Reading a Binder Surface: Worked Problems on a DUF4259 Domain

A tryptophan in a loop is the landmark of this site on the DUF4259 domain-containing protein from Oxalobacteraceae. Phenylalanines lie in the loop before it, and acidic residues lie on the helices around it. The binder is a small helical protein of 93 residues. Every structure and every outcome below is computed; none has been measured.

Target sequence: MRKPIILLALLFFSKLTWAGAWGANAFENDDALDWLSVCTKVQGSDAVSDALNAVLKSEFVEVDVGAAGIAAAEIVAAKRGQPSSELPEDARTCIARLHKVESLAARARTVVQKVMNPKTSELAAEWANNGSKAWQASLADLAKRLAR
Starting binder: VEFTEEDKQVLREALRLAERNPNRFAVLREYDRLVQQHLQALAGRGASPDELHAKRRFFRKARKYLRRYLRYRDLGDEAKAAEYLREYLEFAR

A model of the two together, with the target as the first chain:
Amino acid sequence: MRKPIILLALLFFSKLTWAGAWGANAFENDDALDWLSVCTKVQGSDAVSDALNAVLKSEFVEVDVGAAGIAAAEIVAAKRGQPSSELPEDARTCIARLHKVESLAARARTVVQKVMNPKTSELAAEWANNGSKAWQASLADLAKRLAR
Amino acid sequence: VEFTEEDKQVLREALRLAERNPNRFAVLREYDRLVQQHLQALAGRGASPDELHAKRRFFRKARKYLRRYLRYRDLGDEAKAAEYLREYLEFAR
């Protein structure tokens, strides 16, 4: 079932100031939501592991790859009992299907650190040019939740 | 959803700005401003939420190729820059 049109319309208006993103949280961008759609349709933990590995394999992380990696890291944190309060309802399916969460937590933390670094991540470089404090705080919180 | 000449002119204007500005982040900020103004104008003329959503995604995809073009231009990788410019131009055709 799709989200209420009124709520989505308000979010869409706010994000017109930054292409493809309407906020600093992990799922407040189109790349993360596109990845989540794949994750909800594809069986098992492969989508989560694949998104994390795509970041780790990148010499320089593209925006869409970084956004998907952070979204996957949020799914890992949620499966470990540390969900973001901003977690979309669609994520429930991805969380329920996730296996082998312990082997993913350390990897997800490494992914978060790589995406936060503007030397290795185009996403971080763009946020640095658009005001990155809220985004940095969101990722620092995610890293802490992944350590618990 | 139909992508109009008005939509494609946004892409062409952004490319003209890129040709005059070596700062890729400034170009991308201007791209975002042009897209925002265009989508707001479409909304003001009664464009449906579905049309606005489809066009936002169109501009997001084009933006990916513009960003890659600009990055490889800055790195001096002419082959990759040309590859991503061709991808961007497909959106503007």

The tryptophan is the target's W18. Helices 2 and 3 of the binder face the site. At the start, the binder's R57 and R60 form salt bridges with acids among the target's D30, D31 and D34, R63 pairs with E126, and R67 and R68 pair with E62. The binder's F25 lies against A125, E126 and N129. Each variant below is compared with the current lead, which at first is this starting design.

What happens with L15A/R60N? The binder's L15, on helix 1, has no steady target contact. R60, on helix 3, lies against the target's D30 and forms salt bridges with D30, D31 and D34.

Result: The variant ranks better and becomes the current lead. N60 keeps a hydrogen bond to D30, while A15 still touches nothing steadily. Perhaps the smaller asparagine fits beside the acids more easily, but the two mutations are not separated.

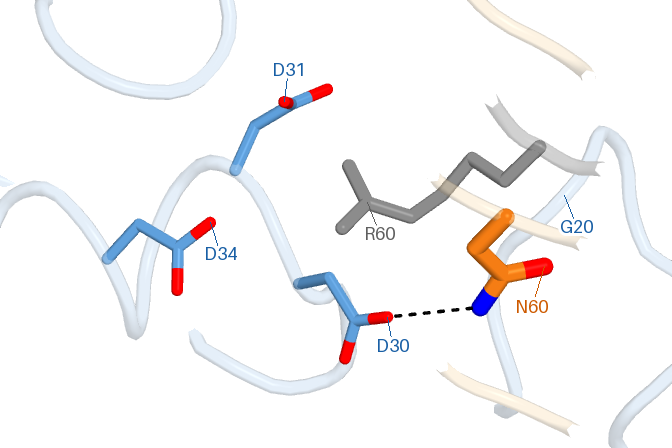
Close-up of R60N, with the old side chain gray, the new one orange and the target's G20, D30, D31 and D34 blue. Each close-up shows one of several predicted models, with close polar atoms joined by dashes; the description keeps to bonds found in a majority of the models.

Next comes E13R/Q36V/H53Y. Only the binder's Q36, on helix 2, has target contacts, with F13 and T17. E13 on helix 1 and H53 on helix 3 have none that are steady. Does the trio help?

Result: It is predicted to improve binding, and all three mutations are carried forward. None of the new residues makes a steady contact, so the contacts do not explain the gain.

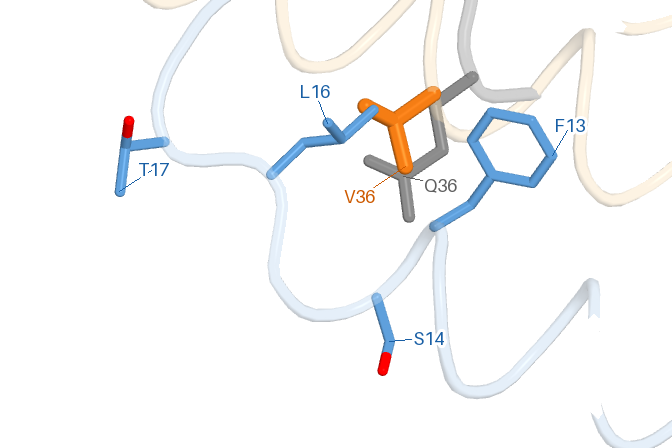
Close-up of Q36V, with the target's F13, S14, L16 and T17.

Consider D32F/G44R, both on helix 2. The binder's D32 rests against the target's W18, and G44 has no steady contact. Is an aromatic ring better beside the tryptophan?

Result: The variant ranks worse, and the current lead stays. F32 still rests against W18, and R44 only grazes I6. One possible reason is the loss of the acid's charge and polarity at position 32, though G44R may also contribute.

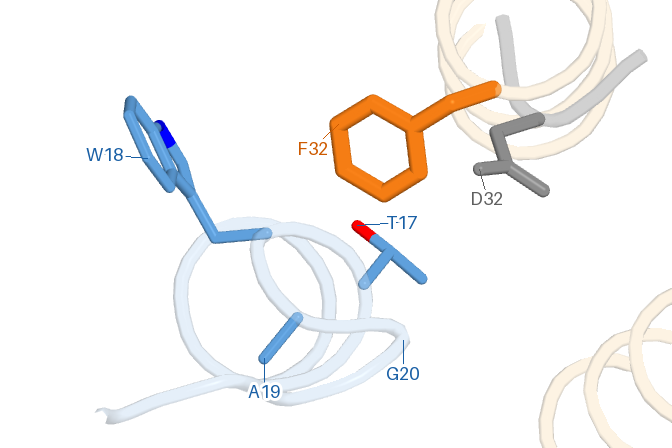
Close-up of D32F, with the target's T17, W18, A19 and G20.

Now take A79E alone. The binder's A79 is on helix 4, without steady target contact. Does a negative charge there matter?

Result: The predicted affinity is essentially unchanged, so the lead is kept. E79 also has no steady contact, which fits a position away from the interface.

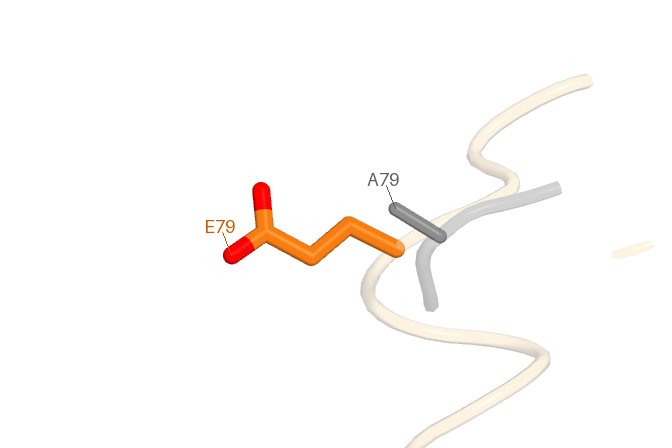
Close-up of A79E, with no target residue near enough to be drawn.

How does R29I/R67K fare? The binder's R29, on helix 2, hydrogen-bonds to the backbone of the target's N129 and lies against N130. R67, on helix 3, lies against V63 and E122.

Result: The modelled interaction gets far weaker, and the lead stands. The prediction settles on no reliable docking, so new contacts cannot be read. Isoleucine cannot replace arginine's polar hydrogen bond, which may be part of the reason, but R67K changes at the same time.

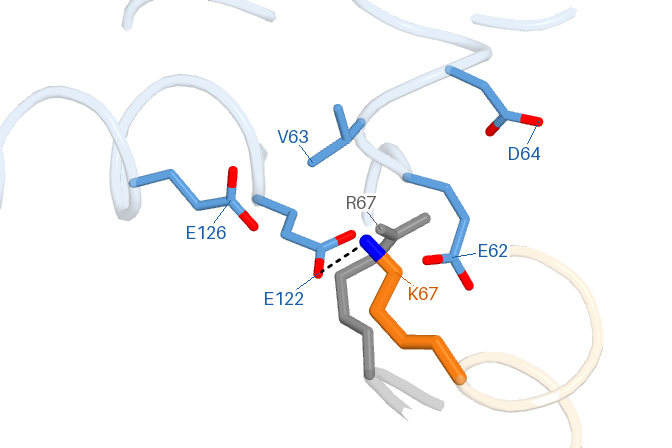
Close-up of R67K, with the target's E62, V63, D64, E122 and E126.

The next variant is Y31W/R63Y/R71Q. The binder's Y31, on helix 2, grazes the target's A19. On helix 3, R63 lies against W18 and A19 and pairs with E126, and R71 lies against F60. What follows?

Result: It ranks far worse and is set aside. No dependable arrangement emerges from the model. Replacing R63 and R71 removes two positive charges, one of them paired with E126, a plausible cost that cannot be assigned to one mutation.

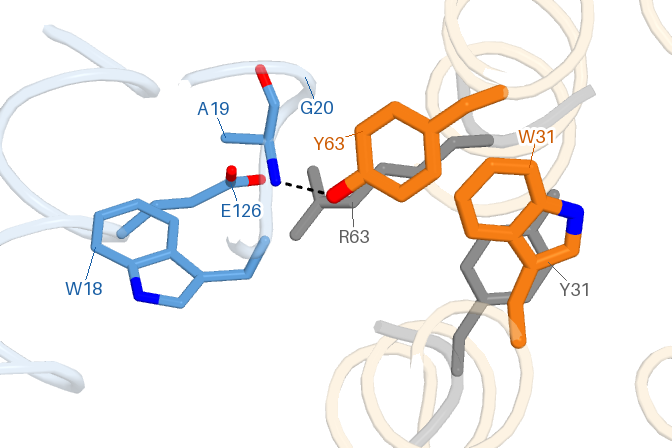
Close-up of R63Y and Y31W, with the target's W18, A19, G20 and E126.

Try V36T/R56S/R63K. The binder's V36 has no steady contact, R56 forms a salt bridge with the target's D30, and R63 touches W18 and A19 while pairing with E126. Can the lead absorb all three?

Result: Predicted affinity stays about level, and the lead is unchanged. K63 keeps the salt bridge with E126, T36 grazes L11 and T17, and S56 grazes L7 and G20. The binder's R67 gains a bridge to E126 as R24 loses one to E122. Retained positive charge at position 63 may help explain the tolerance.

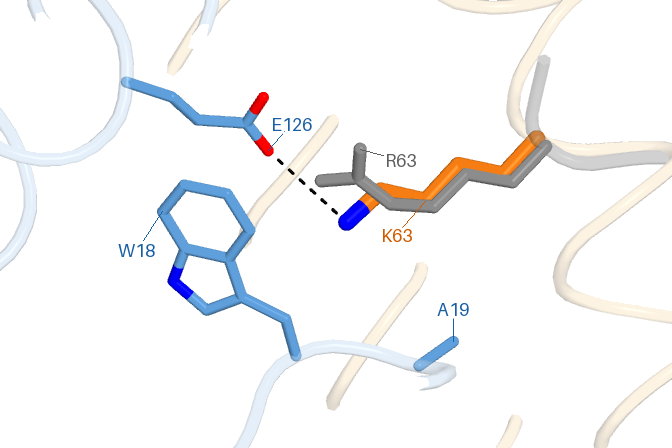
Close-up of R63K, with the target's W18, A19 and E126.

What does F25R/L66F do? The binder's F25, on helix 2, lies against the target's A125, E126 and N129. L66, on helix 3, has no steady target contact.

Result: The variant ranks far better and becomes the current lead. R25 rests on N129, F66 still has no steady contact, and the binder shifts in its modelled position. R56 now reaches F13, N60 hydrogen-bonds to D31, and K64 meets D64, while R24 and R29 lose their polar contacts. A charged side chain may suit the polar surroundings of position 25 better than phenylalanine, but the share due to L66F is unknown.

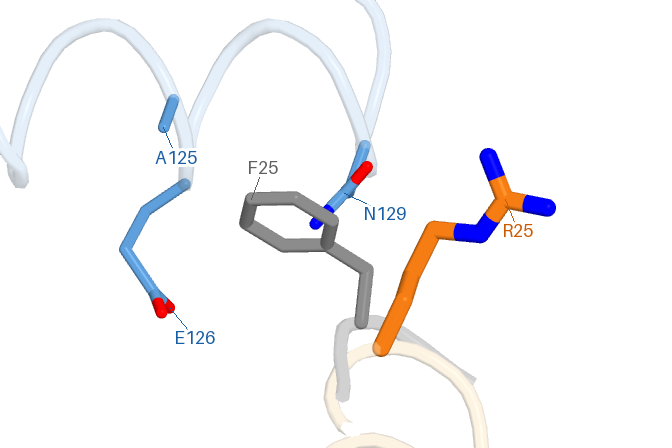
Close-up of F25R, with the target's A125, E126 and N129.

Now R25A/R67S/R68K. The binder's R25 rests on the target's N129, R67 touches V63 and E122 and pairs with E122, and R68 touches and pairs with E62. Which way does the ranking move?

Result: It falls far below the lead, which is retained. A25 only grazes N129, and S67 keeps a hydrogen bond to E122 but no salt bridge. K68 still pairs with E62. The lost charge at positions 25 and 67 is a likelier cause than R68K, though the mutations are not isolated.

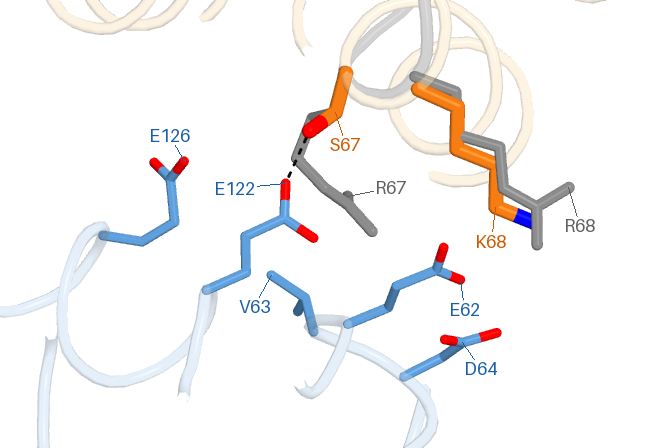
Close-up of R67S and R68K, with the target's E62, V63, D64, E122 and E126.

Look at D32Q/Q40Y on helix 2. The binder's D32 touches the target's W18 and A19 and hydrogen-bonds to the backbone of A19. Q40 touches L10. Is glutamine an adequate stand-in for the acid?

Result: The pair is predicted to impair binding severely, so the lead remains. Neither new residue has a steady contact, and the binder shifts, with V35 leaving A19 and R63 leaving W18. Glutamine is polar but lacks aspartate's charge, which may matter here; Q40Y clouds the test.

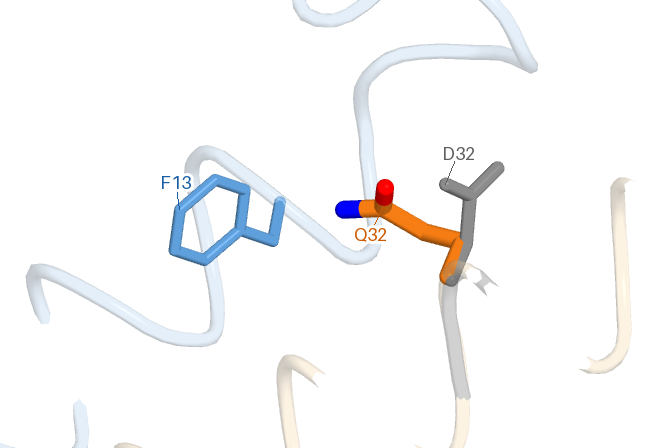
Close-up of D32Q, with the old binder laid onto the new pose and the target's F13 drawn.

Another variant combines R57K/N60R/Y88F. On helix 3, the binder's R57 touches the target's D30 and pairs with D34, while N60 touches G20 and D30 and hydrogen-bonds to D31. Y88, on helix 4, has no steady contact. Does more bulk at position 60 pay?

Result: No; the variant ranks far worse, and the lead is kept. The model offers no trustworthy docking to inspect. The larger arginine may crowd position 60, but the other mutations could contribute.

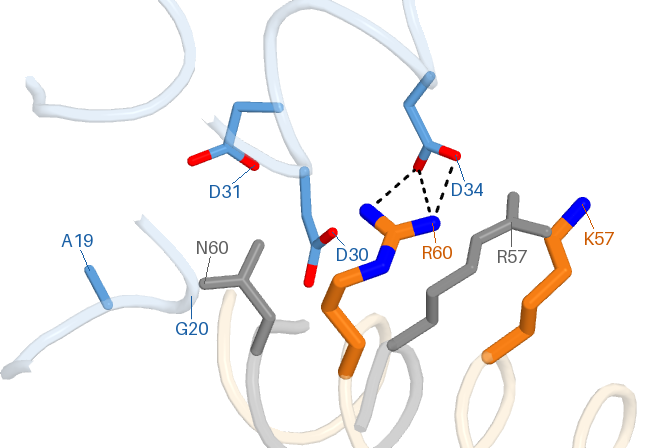
Close-up of N60R and R57K, with the target's A19, G20, D30, D31 and D34.

What of R56W/R63Q/R68D, all on helix 3? The binder's R56 touches the target's F13, W22 and D30 and pairs with D30. R63 touches W18 and pairs with E126, and R68 touches and pairs with E62.

Result: Predicted affinity is far lower, leaving the lead in place. The binder docks differently: W56 hydrogen-bonds to D34 and touches D34, W35, V38 and A68, while Q63 and D68 have no steady contact. Losing three positive charges beside acids, and adding a negative one, is a likely joint cause.

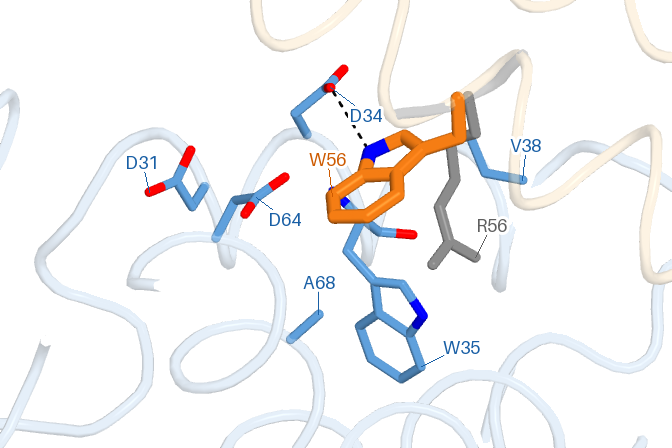
Close-up of R56W, with the old binder laid onto the new pose and the target's D31, D34, W35, V38, D64 and A68.

Would more aromatic surface on helix 2 help? The test is Y31F/A43W/G44Y. The binder's Y31 grazes the target's A19, A43 grazes I6, and G44 has no steady contact.

Result: The modelled interaction gets far weaker, and the lead holds. None of the three new residues makes a steady contact. The binder shifts, and D32 and V35 lose their hold on A19. The bulk added at positions 43 and 44 may disturb the fit, though Y31F is also present.

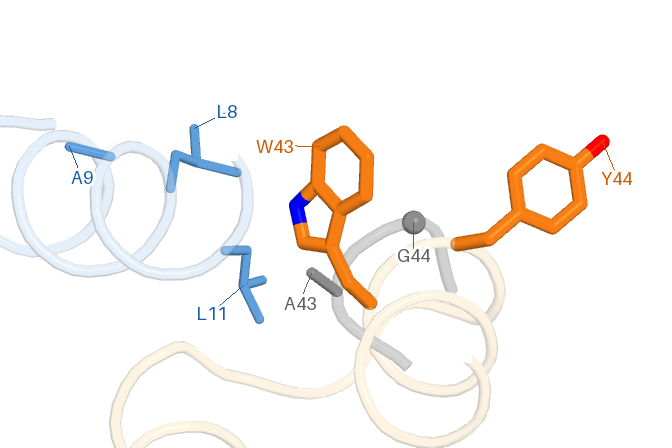
Close-up of A43W and G44Y, with the target's L8, A9 and L11.

Consider A14I/N60R. The binder's A14, on helix 1, has no steady target contact. N60 touches the target's G20 and D30 and hydrogen-bonds to D31. Can arginine work here with a different partner mutation?

Result: This variant also ranks far worse, and the lead is retained. No docking is predicted reliably. Arginine's size at position 60 is again a reasonable suspect, but A14I is not ruled out.

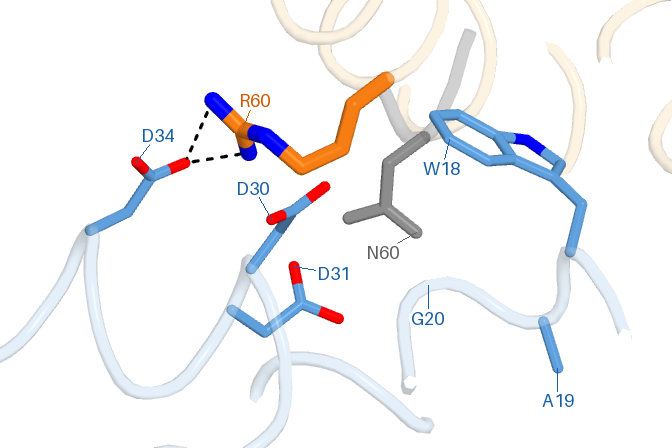
Close-up of N60R, with the target's W18, A19, G20, D30, D31 and D34.

Now R56V/N60G/R67K on helix 3. The binder's R56 touches the target's F13, W22 and D30 and pairs with D30; N60 touches G20 and D30 and bonds to D31; R67 touches V63 and E122 and pairs with E122. What is the combined effect?

Result: Binding is predicted to be much poorer, so nothing is carried forward. The docking is too uncertain to give new contacts. Valine and glycine have no polar side chain to offer the acids, a probable part of the loss.

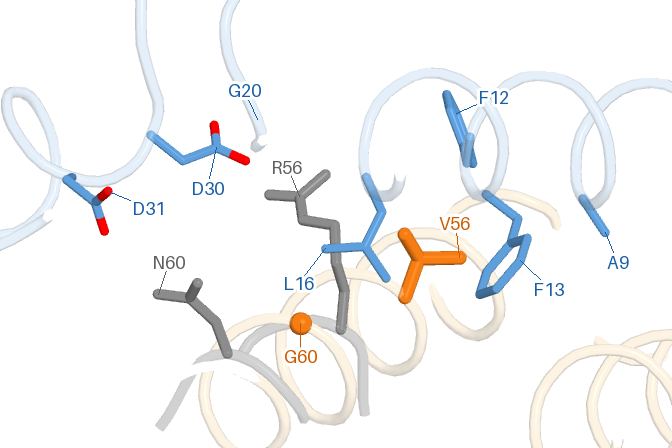
Close-up of R56V and N60G, with the target's A9, F12, F13, L16, G20, D30 and D31.

How does K61E/R68Q compare? On helix 3, the binder's K61 pairs with the target's D34, and R68 touches and pairs with E62.

Result: It ranks far below the lead, which stands. The model reaches no firm docking. Glutamate at position 61 would put like charge near D34, and glutamine gives up R68's charge; either or both could be responsible.

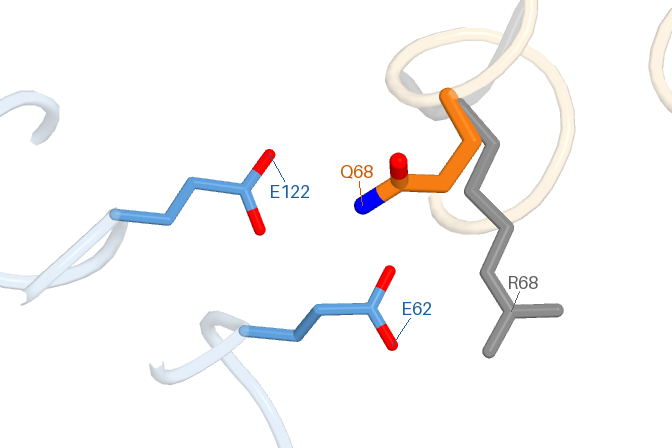
Close-up of R68Q, with the variant laid onto the earlier design's pose and the target's E62 and E122 drawn.

L52V is a single mutation. The binder's L52, on helix 3, lies against the target's F13. Does trimming it change the ranking?

Result: Hardly at all, and the lead is kept. V52 still touches F13, and R25 gains a hydrogen bond to N129. The retained nonpolar contact is a simple explanation.

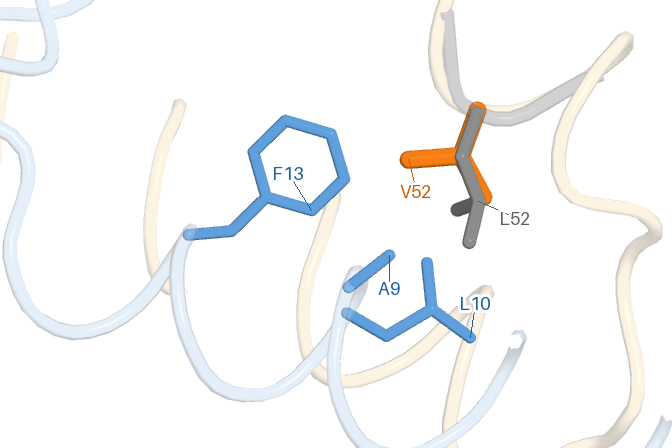
Close-up of L52V, with the target's A9, L10 and F13.

L52F tests the same position with a larger, aromatic side chain. Again the binder's L52 starts against the target's F13. Better, worse or level?

Result: The variant ranks better and becomes the current lead. F52 stays against F13, R25 hydrogen-bonds to N129, and R63 reaches A19, though R56 no longer touches F13. More aromatic surface beside F13 is the likely advantage.

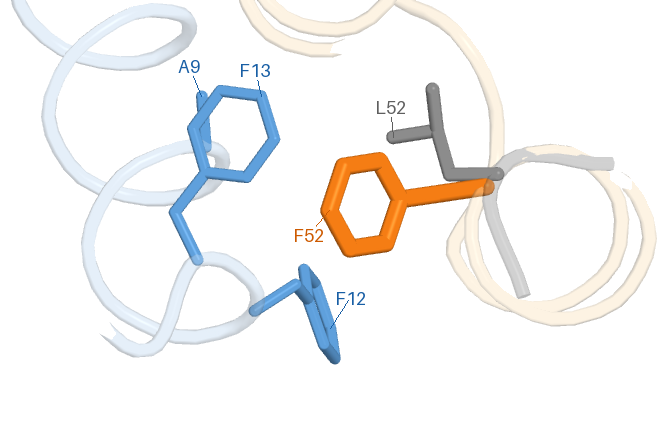
Close-up of L52F, with the target's A9, F12 and F13.

The best design overall is this last lead, carrying L15A/R60N, E13R/Q36V/H53Y, F25R/L66F and L52F. It ranks far better than the start, and its interface is predicted with confidence.

Final binder: VEFTEEDKQVLRRAARLAERNPNRRAVLREYDRLVVQHLQALAGRGASPDEFYAKRRFFNKARKYFRRYLRYRDLGDEAKAAEYLREYLEFAR

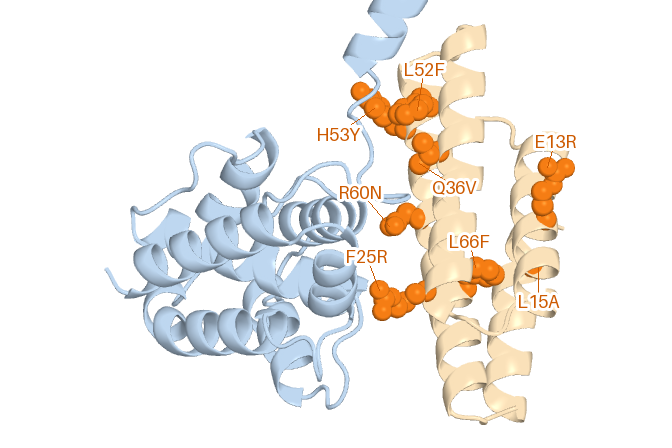
The whole final complex, with the target pale blue, the binder pale orange and the side chains that differ from the start shown as orange spheres.

What does this target want from a binder? The predictions favor a positively charged helix 3 against its acids. In the final model, the binder's R56 pairs with D30, R57 and K61 with D34, R63 with E126, K64 with D64, R67 with E122, and R68 with E62. Lysine at position 63 and serine at position 56 are tolerated together in an earlier lead, so not every arginine is strictly required. Variants that remove charge at positions 63, 67 or 68, or reverse it at 61 or 68, all rank far worse, but always with other mutations.

Between those charges, position 60 favors asparagine: arginine and glycine both appear only in variants that fall far behind once asparagine is in place. Position 52 gives the cleanest lesson, since phenylalanine beats leucine by itself and valine merely matches it. On helix 2, the predictions favor aspartate at position 32, near W18 and A19, and arginine at position 25, near N129, though neither is tested alone. They also advise against large aromatic residues at positions 43 and 44, with the same caution about combined mutations.